User: The target is phospholipase A(2) from Bursaphelenchus.

Target sequence: MQVSTLLLLVILIYESYGQIIQNGLLSPNDATFQDPNQWSCGSDPTNSVWAGRAIAYACEPALTNVNNCCRSHDDCYRQQTGRAACDDTFCNCMKTSMSVCKSLKSLLIMNAFCDIVRTQGGLSYIQG

Starting binder: MNFPSLSDEEAKRQAFDAYKRGMSPAFAAKIIAALRLSDDQDLEVYLRRFREILEYVEEKKRKQ

The predicted pose of the binder on its target:
């Protein structure tokens, strides 16, 4: 009994510590961007890695917030409540998240992300 | 990767590889042109690189 209780406590502490690290900071590398449990931007492994590289290089402080924008956008598409509204919310989320860097590079990357969902999100939206 | 130091040839190759793996030519060209931008470069440099990369990807797409 005591051994099983200690093992359970160690496992719970370990899992909590791992979750805190995952939720608090993203490591800006290709392994993170290939892991769908950590990185939600993109529709396939190549898209996801390039999306991650783009944000990490252009505005690393925005990584976590951009990831949240992408996760919320995915959820919005799943709800099927209106593609244009989902995309507008995403574009505003991206603008807010990327504004911390105040550079031409970050502005161009933000615009590229917004453009891609508005021009090429149709199939993803239909498939929900 | 140090994106500002990519050569024109490597940037074009990277963009075409991204297209082959599912990115649109325009998105691949926009991302790579933006990532190559140094702090002392401006919108004119970006637009020139975007155009050159996009033209390369579209031409190679027609030949595949």
């Amino acid at each position: 009994m005591q051994v099983s209780t200690l093992l359970l406590l160690v496992i719970l502490i370990y899992e909590s510590y791992g979750q805190i690290i995952q939720n608090g900071l993203l490591s800006p590398n290709d392994a993170t961007f290939q892991d769908p449990n950590q990185w939600s931007c993109g529709s396939d492994p190549t898209n996801s890695v390039w999306a991650g590289r783009a944000i990490a290089y252009a505005c690393e402080p925005a990584l976590t917030n951009v990831n949240n924008c992408c996760r919320s956008h995915d959820d919005c598409y799943r709800q099927q409540t209106g593609r244009a509204a989902c995309d507008d919310t995403f574009c505003n989320c991206m603008k807010t998240s990327m504004s911390v860097c105040k550079s031409l590079k970050s502005l161009l990357i933000m615009n590229a992300f917004c453009d891609i969902v508005r021009t090429q999100g149709g199939l993803s939206y239909i498939q929900g | 990767m140090n994106f500002p130091s990519l050569s024109d040839e490597e940037a074009k190759r990277q963009a075409f590889d991204a297209y082959k793996r599912g990115m649109s030519p325009a998105f691949a060209a926009k991302i790579i042109a933006a990532l190559r931008l140094s702090d002392d470069q401006d919108l004119e440099v970006y637009l020139r690189r975007f155009r050159e990369i996009l033209e390369y990807v579209e031409e190679k797409k027609r030949k595949q």

All structures and effects of sequence changes here are computed predictions, not measurements.

Suppose Q14F and I32Y are introduced into the binder. What happens to its binding?

Model: It is predicted to weaken greatly. Binder Q14, in helix 1, and I32, in helix 2, both rest against target W50. The variant has no reliable placement on the target. Added aromatic rings may crowd the tryptophan, though neither change is tested alone.

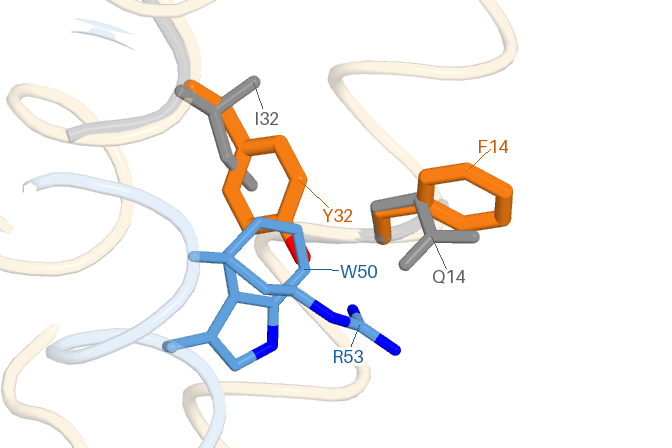
Binder Q14F and I32Y near target W50 and R53, overlaid on the earlier pose, with old side chains gray, new ones orange and target residues blue. Each close-up shows one of several predicted models, with close polar atoms joined by dashes; the text counts only contacts that most of the models share.

User: Is the L35H and L43F variant a poorer binder than the best design so far, the starting one?

Model: Yes, far poorer in the prediction, with no dependable binding position. Binder L35, in helix 2, lies against target A54, Y57 and I109, while L43, in helix 3, only grazes target L104 and L108. Polar histidine plausibly suits that greasy patch badly, but the bulkier F43 may contribute.

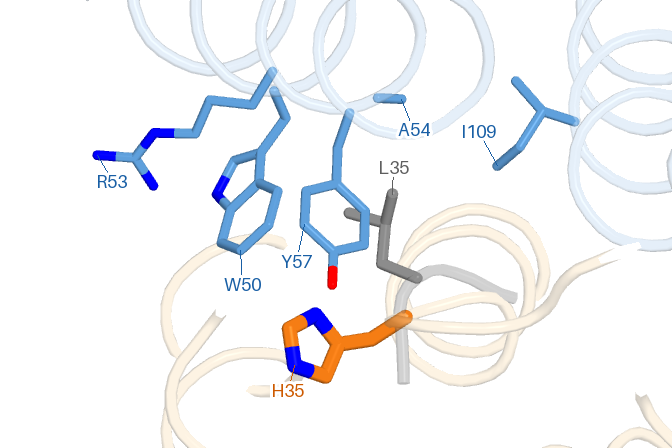
Binder L35H near target A54, Y57 and I109, overlaid on the earlier pose.

User: Would N2V with F27E bind less well?

Model: Yes, much less well, as modelled, and its placement is uncertain. Binder N2, in the opening loop, just brushes target Y57, whereas F27, in helix 2, covers target A112, F113 and I116. A charge against those nonpolar residues is the likelier problem.

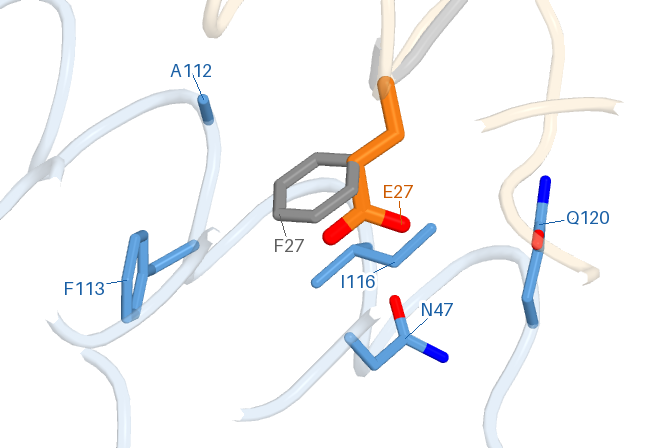
Binder F27E near target A112, F113 and I116, overlaid on the earlier pose.

User: What if the binder carries S24F and K30L?

Model: Binding would probably weaken sharply, and no clear arrangement emerges. Binder loop residue S24 skims target I116 and Q120. Binder K30, in helix 2, touches target A112 and forms a salt bridge with D115. Leucine cannot keep that charge pairing, although the larger F24 could also be responsible.

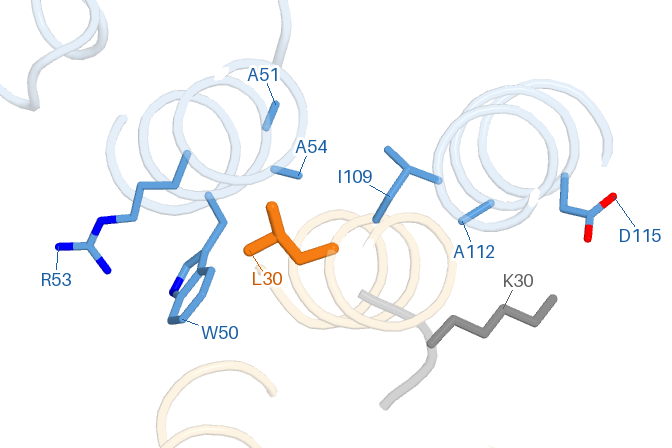
Binder K30L near target A112 and D115, overlaid on the earlier pose.

User: Is the S24M and L37N variant a poorer binder?

Model: Yes, it is predicted to be far poorer, without a settled position. Binder L37, in the loop after helix 2, contacts target L104 and hydrogen-bonds through its backbone to K105. Asparagine could keep a backbone bond but offers less nonpolar surface. Methionine at the lightly engaged position 24 may matter too.

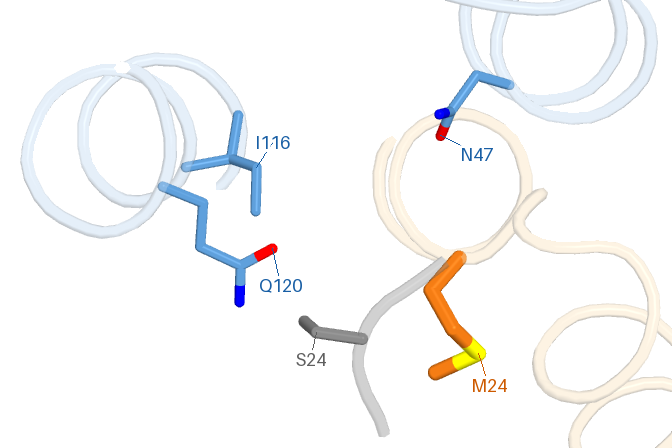
Binder S24M near target N47, I116 and Q120, overlaid on the earlier pose.

User: Would Q14R alone bind less well?

Model: Yes, weaker binding is predicted. Binder Q14 sits against target W50, while R14 hardly reaches it. Arginine can stack on tryptophan, but here the longer, charged side chain seems to fit less closely.

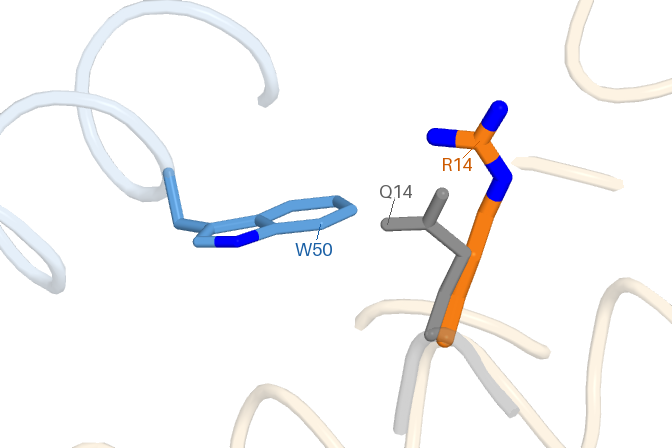
Binder Q14R beside target W50.

User: Suppose P4F and L37K go in. What happens?

Model: Binding is expected to fall steeply, with no trustworthy fit. Binder P4, in the opening loop, leans on target Y57, and L37 on target L104. Lysine brings a positive charge near target K105, which may repel it, though phenylalanine could also disturb the opening loop.

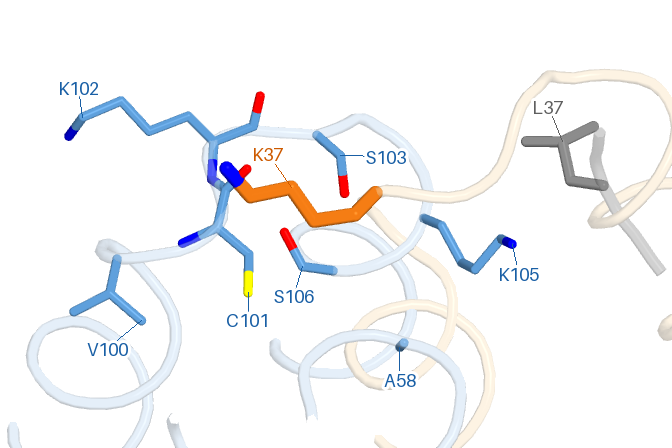
Binder L37K near target K102 and K105, overlaid on the earlier pose.

User: Is the variant with F27Q and L37K a poorer binder?

Model: Yes, far poorer by prediction, and it cannot be placed with confidence. Binder F27's contact with target A112, F113 and I116 and L37's with target L104 are both hydrophobic, so polar replacements may undermine either site.

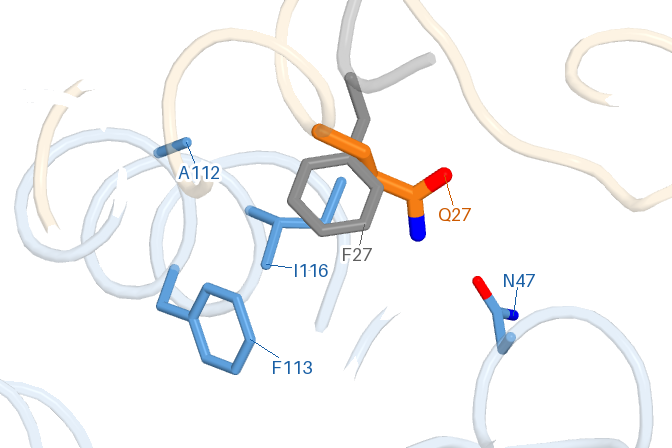
Binder F27Q near target A112, F113 and I116, overlaid on the earlier pose.

User: Would Q14K with F27M bind less well?

Model: Yes, much less well in the model, with the docking unresolved. Methionine keeps binder position 27 nonpolar but lacks the ring that meets target F113. Lysine may suit target W50 poorly, as arginine does, so the two effects cannot be separated.

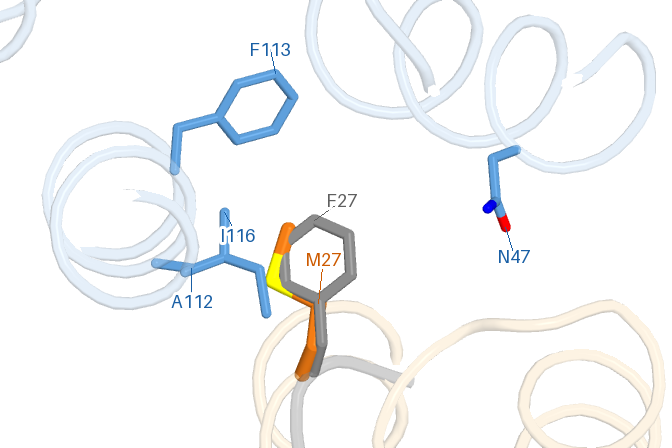
Binder F27M near target A112, F113 and I116.

User: What would A34M and L35A do to binding?

Model: They would probably weaken it greatly, leaving no well-defined complex. In helix 2, binder A34 nestles against target L108 and I109, and L35 against A54, Y57 and I109. Methionine may crowd the first site, while alanine may leave the second underfilled.

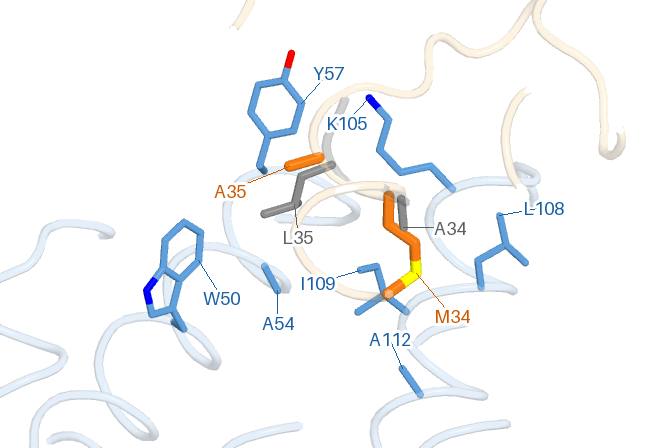
Binder A34M and L35A near target Y57, L108 and I109, overlaid on the earlier pose.

User: Is the F27H and L37E variant a poorer binder?

Model: Yes, it is computed to be far poorer, and its position is unclear. Histidine keeps a ring facing target F113, but a more polar one, and glutamate puts a charge beside target L104. Either may cost hydrophobic contact.

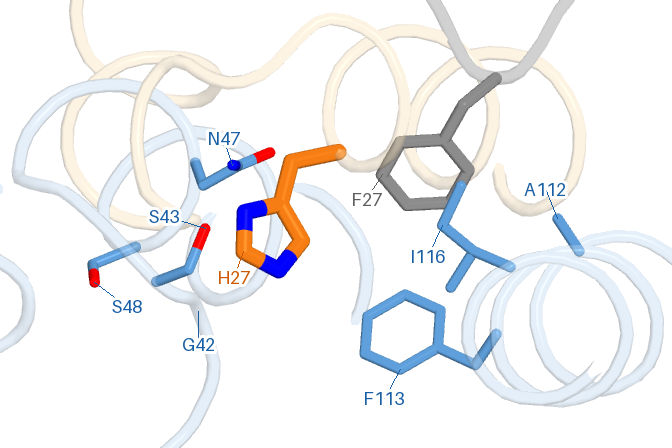
Binder F27H near target A112, F113 and I116, overlaid on the earlier pose.

User: Would A18V with S24T bind less well?

Model: Yes, the predicted loss is large, with no convincing placement. Binder A18, in helix 1, touches target W50, and S24 lightly meets target I116 and Q120. Both replacements branch close to the backbone, which might be awkward, but the contacts do not explain so large a drop.

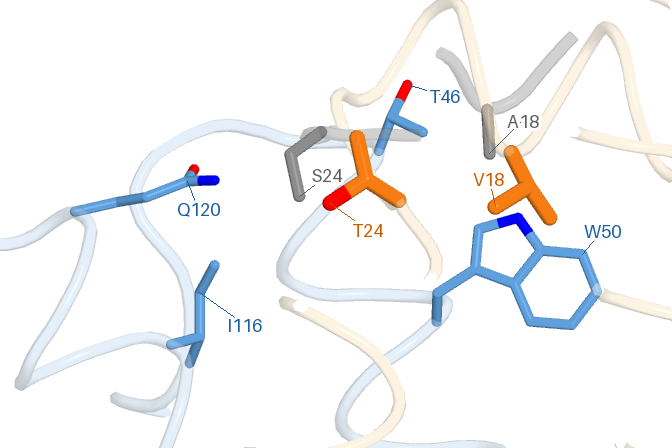
Binder A18V and S24T near target W50, I116 and Q120, overlaid on the earlier pose.

User: Suppose R21Q is introduced. What happens?

Model: Binding would likely improve greatly. Binder R21, in helix 1, rests on target T46. Glutamine keeps that contact and adds a hydrogen bond to target W50, so its shorter, neutral amide appears better matched to this spot. This becomes the best design so far.

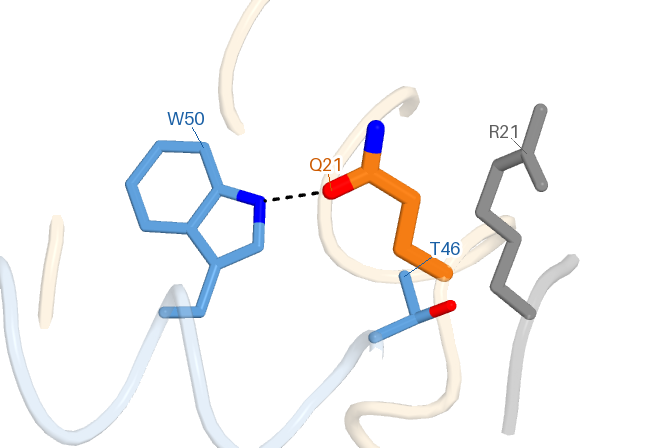
Binder R21Q beside target T46 and W50.

User: With Q21 kept, does adding A18M and A26R make a poorer binder?

Model: No, a better one is predicted. Binder M18 touches target W50 as alanine does, with more surface to offer. In helix 2, A26 has no steady contact, whereas R26 forms a salt bridge with target D115. Elsewhere, binder Q14, M23 and K30 pick up contacts with target W50, N47 and N111 respectively, while binder I31 loses target F113 and A34 loses L108. Either change may drive the gain, and both are kept.

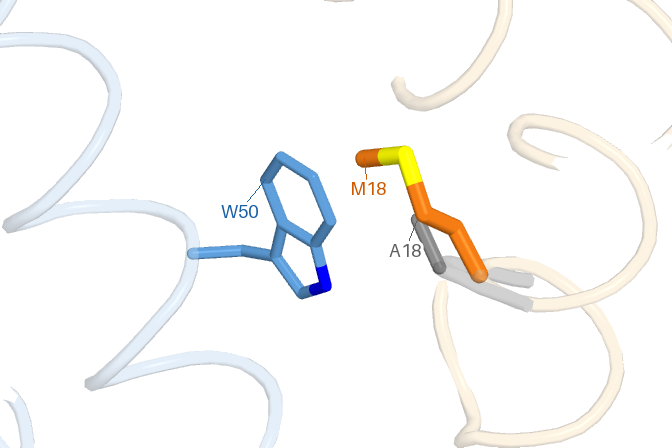
Binder A18M beside target W50.

User: Would adding L35R bind less well than the best design so far?

Model: Yes, far less well, according to the prediction. Binder R35 still meets target Y57 but gives up leucine's contacts with A54 and I109. Binder F3 and Q14 also slip off target W50, and K30 loses its hydrogen bond to target N111. This lone change suggests that the patch needs a nonpolar occupant, so L35 stays.

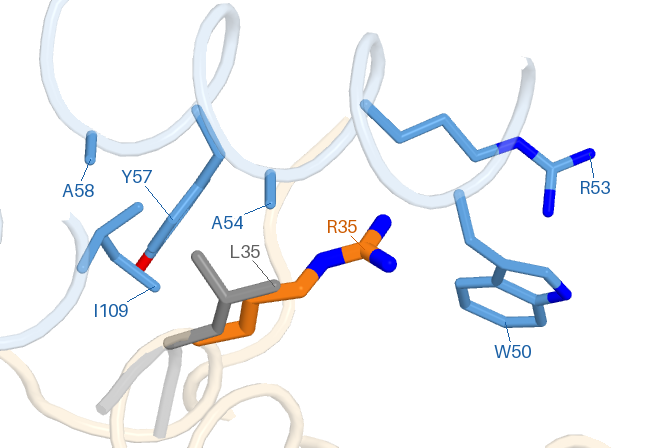
Binder L35R near target A54, Y57 and I109.

User: What happens with I31F and A34G instead?

Model: Binding would probably weaken sharply, and the complex becomes uncertain. In helix 2, binder I31 contacts target A54, and A34 contacts target I109. Phenylalanine may be too bulky, while glycine removes the contacting methyl group and may loosen the helix. Neither is kept.

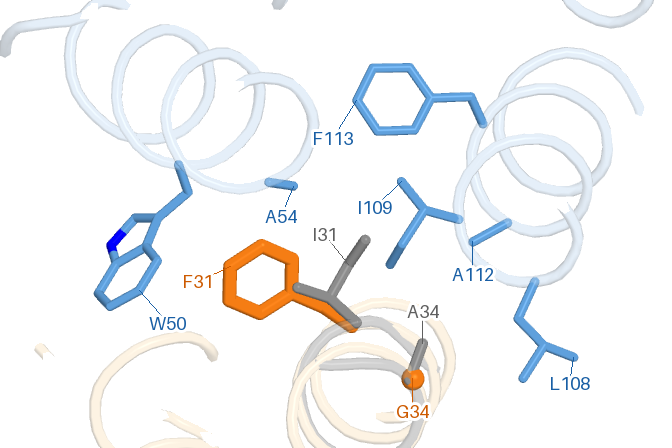
Binder I31F and A34G near target A54, I109 and F113.

User: Is the P4E and L43I variant a poorer binder than the best design so far?

Model: No, it is predicted to be better. Binder position 4 trades proline's contact with target Y57 for a salt bridge to target K105. Binder N2 and the backbone of F3 now hydrogen-bond to Y57, and A34 regains target L108. Binder I43, like leucine, only grazes target L104 and L108. That points to glutamate, though it is not tested alone. Both changes carry forward.

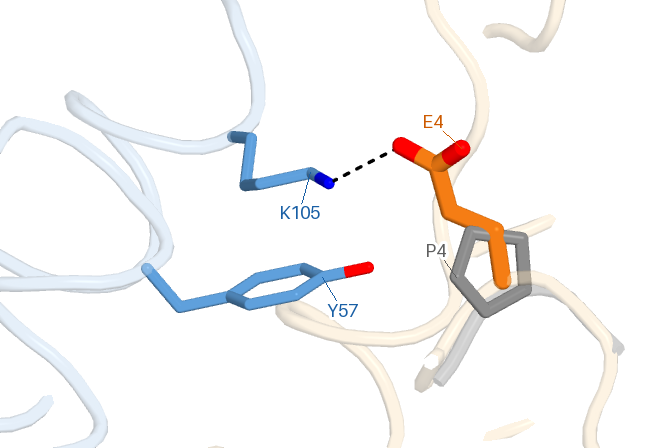
Binder P4E near target Y57 and K105.

User: Would adding K30R and I43V bind less well?

Model: No, about as well, as modelled. Binder R30 keeps lysine's contact with target A112 and its salt bridge to D115, and lies closer along D115. Binder V43 brushes only target L104. Binder E4 gains a backbone hydrogen bond to target Y57, but R26 loses its D115 bridge, F27 its F113 contact and L35 a backbone bond to K105. These shifts may cancel, and neither change is kept.

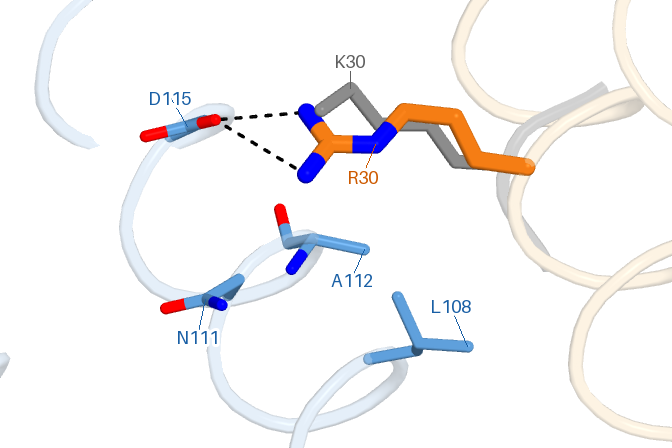
Binder K30R near target A112 and D115.

User: Which design is best overall?

Model: The one carrying P4E, A18M, R21Q, A26R and L43I. It is predicted to bind far better than the start, with a confidently modelled interface.

Final binder: MNFESLSDEEAKRQAFDMYKQGMSPRFAAKIIAALRLSDDQDIEVYLRRFREILEYVEEKKRKQ

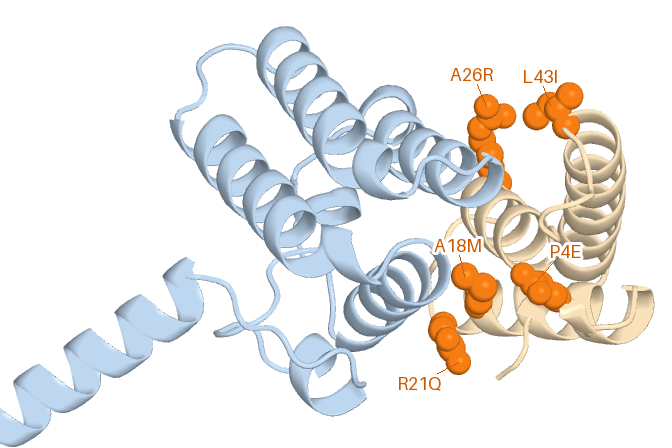
The final complex, with the target pale blue, the binder pale orange and side chains that differ from the start as orange spheres.

User: What does this target want from a binder?

Model: The predictions favor a hydrophobic core with polar partners around it. Binder F27 covers target A112, F113 and I116, while I31, a small A34 and L35 fit the surface formed by target A54, Y57, L108, I109 and F113. Binder L37 meets target L104, and Y46 meets L108.

Target W50 is surrounded by binder F3, M18, M23 and the neutral amides Q14 and Q21, with Q21 the clearest single gain. At the edges, the favored design has positive side chains at binder positions 26 and 30 for target D115, and glutamate at 4 for target K105.

The predictions disfavor arginine at binder positions 14, 21 and 35. Polar replacements at 27 or 37, resizing 31 or 34, and enlarging S24 also look risky, although that evidence comes only from paired changes.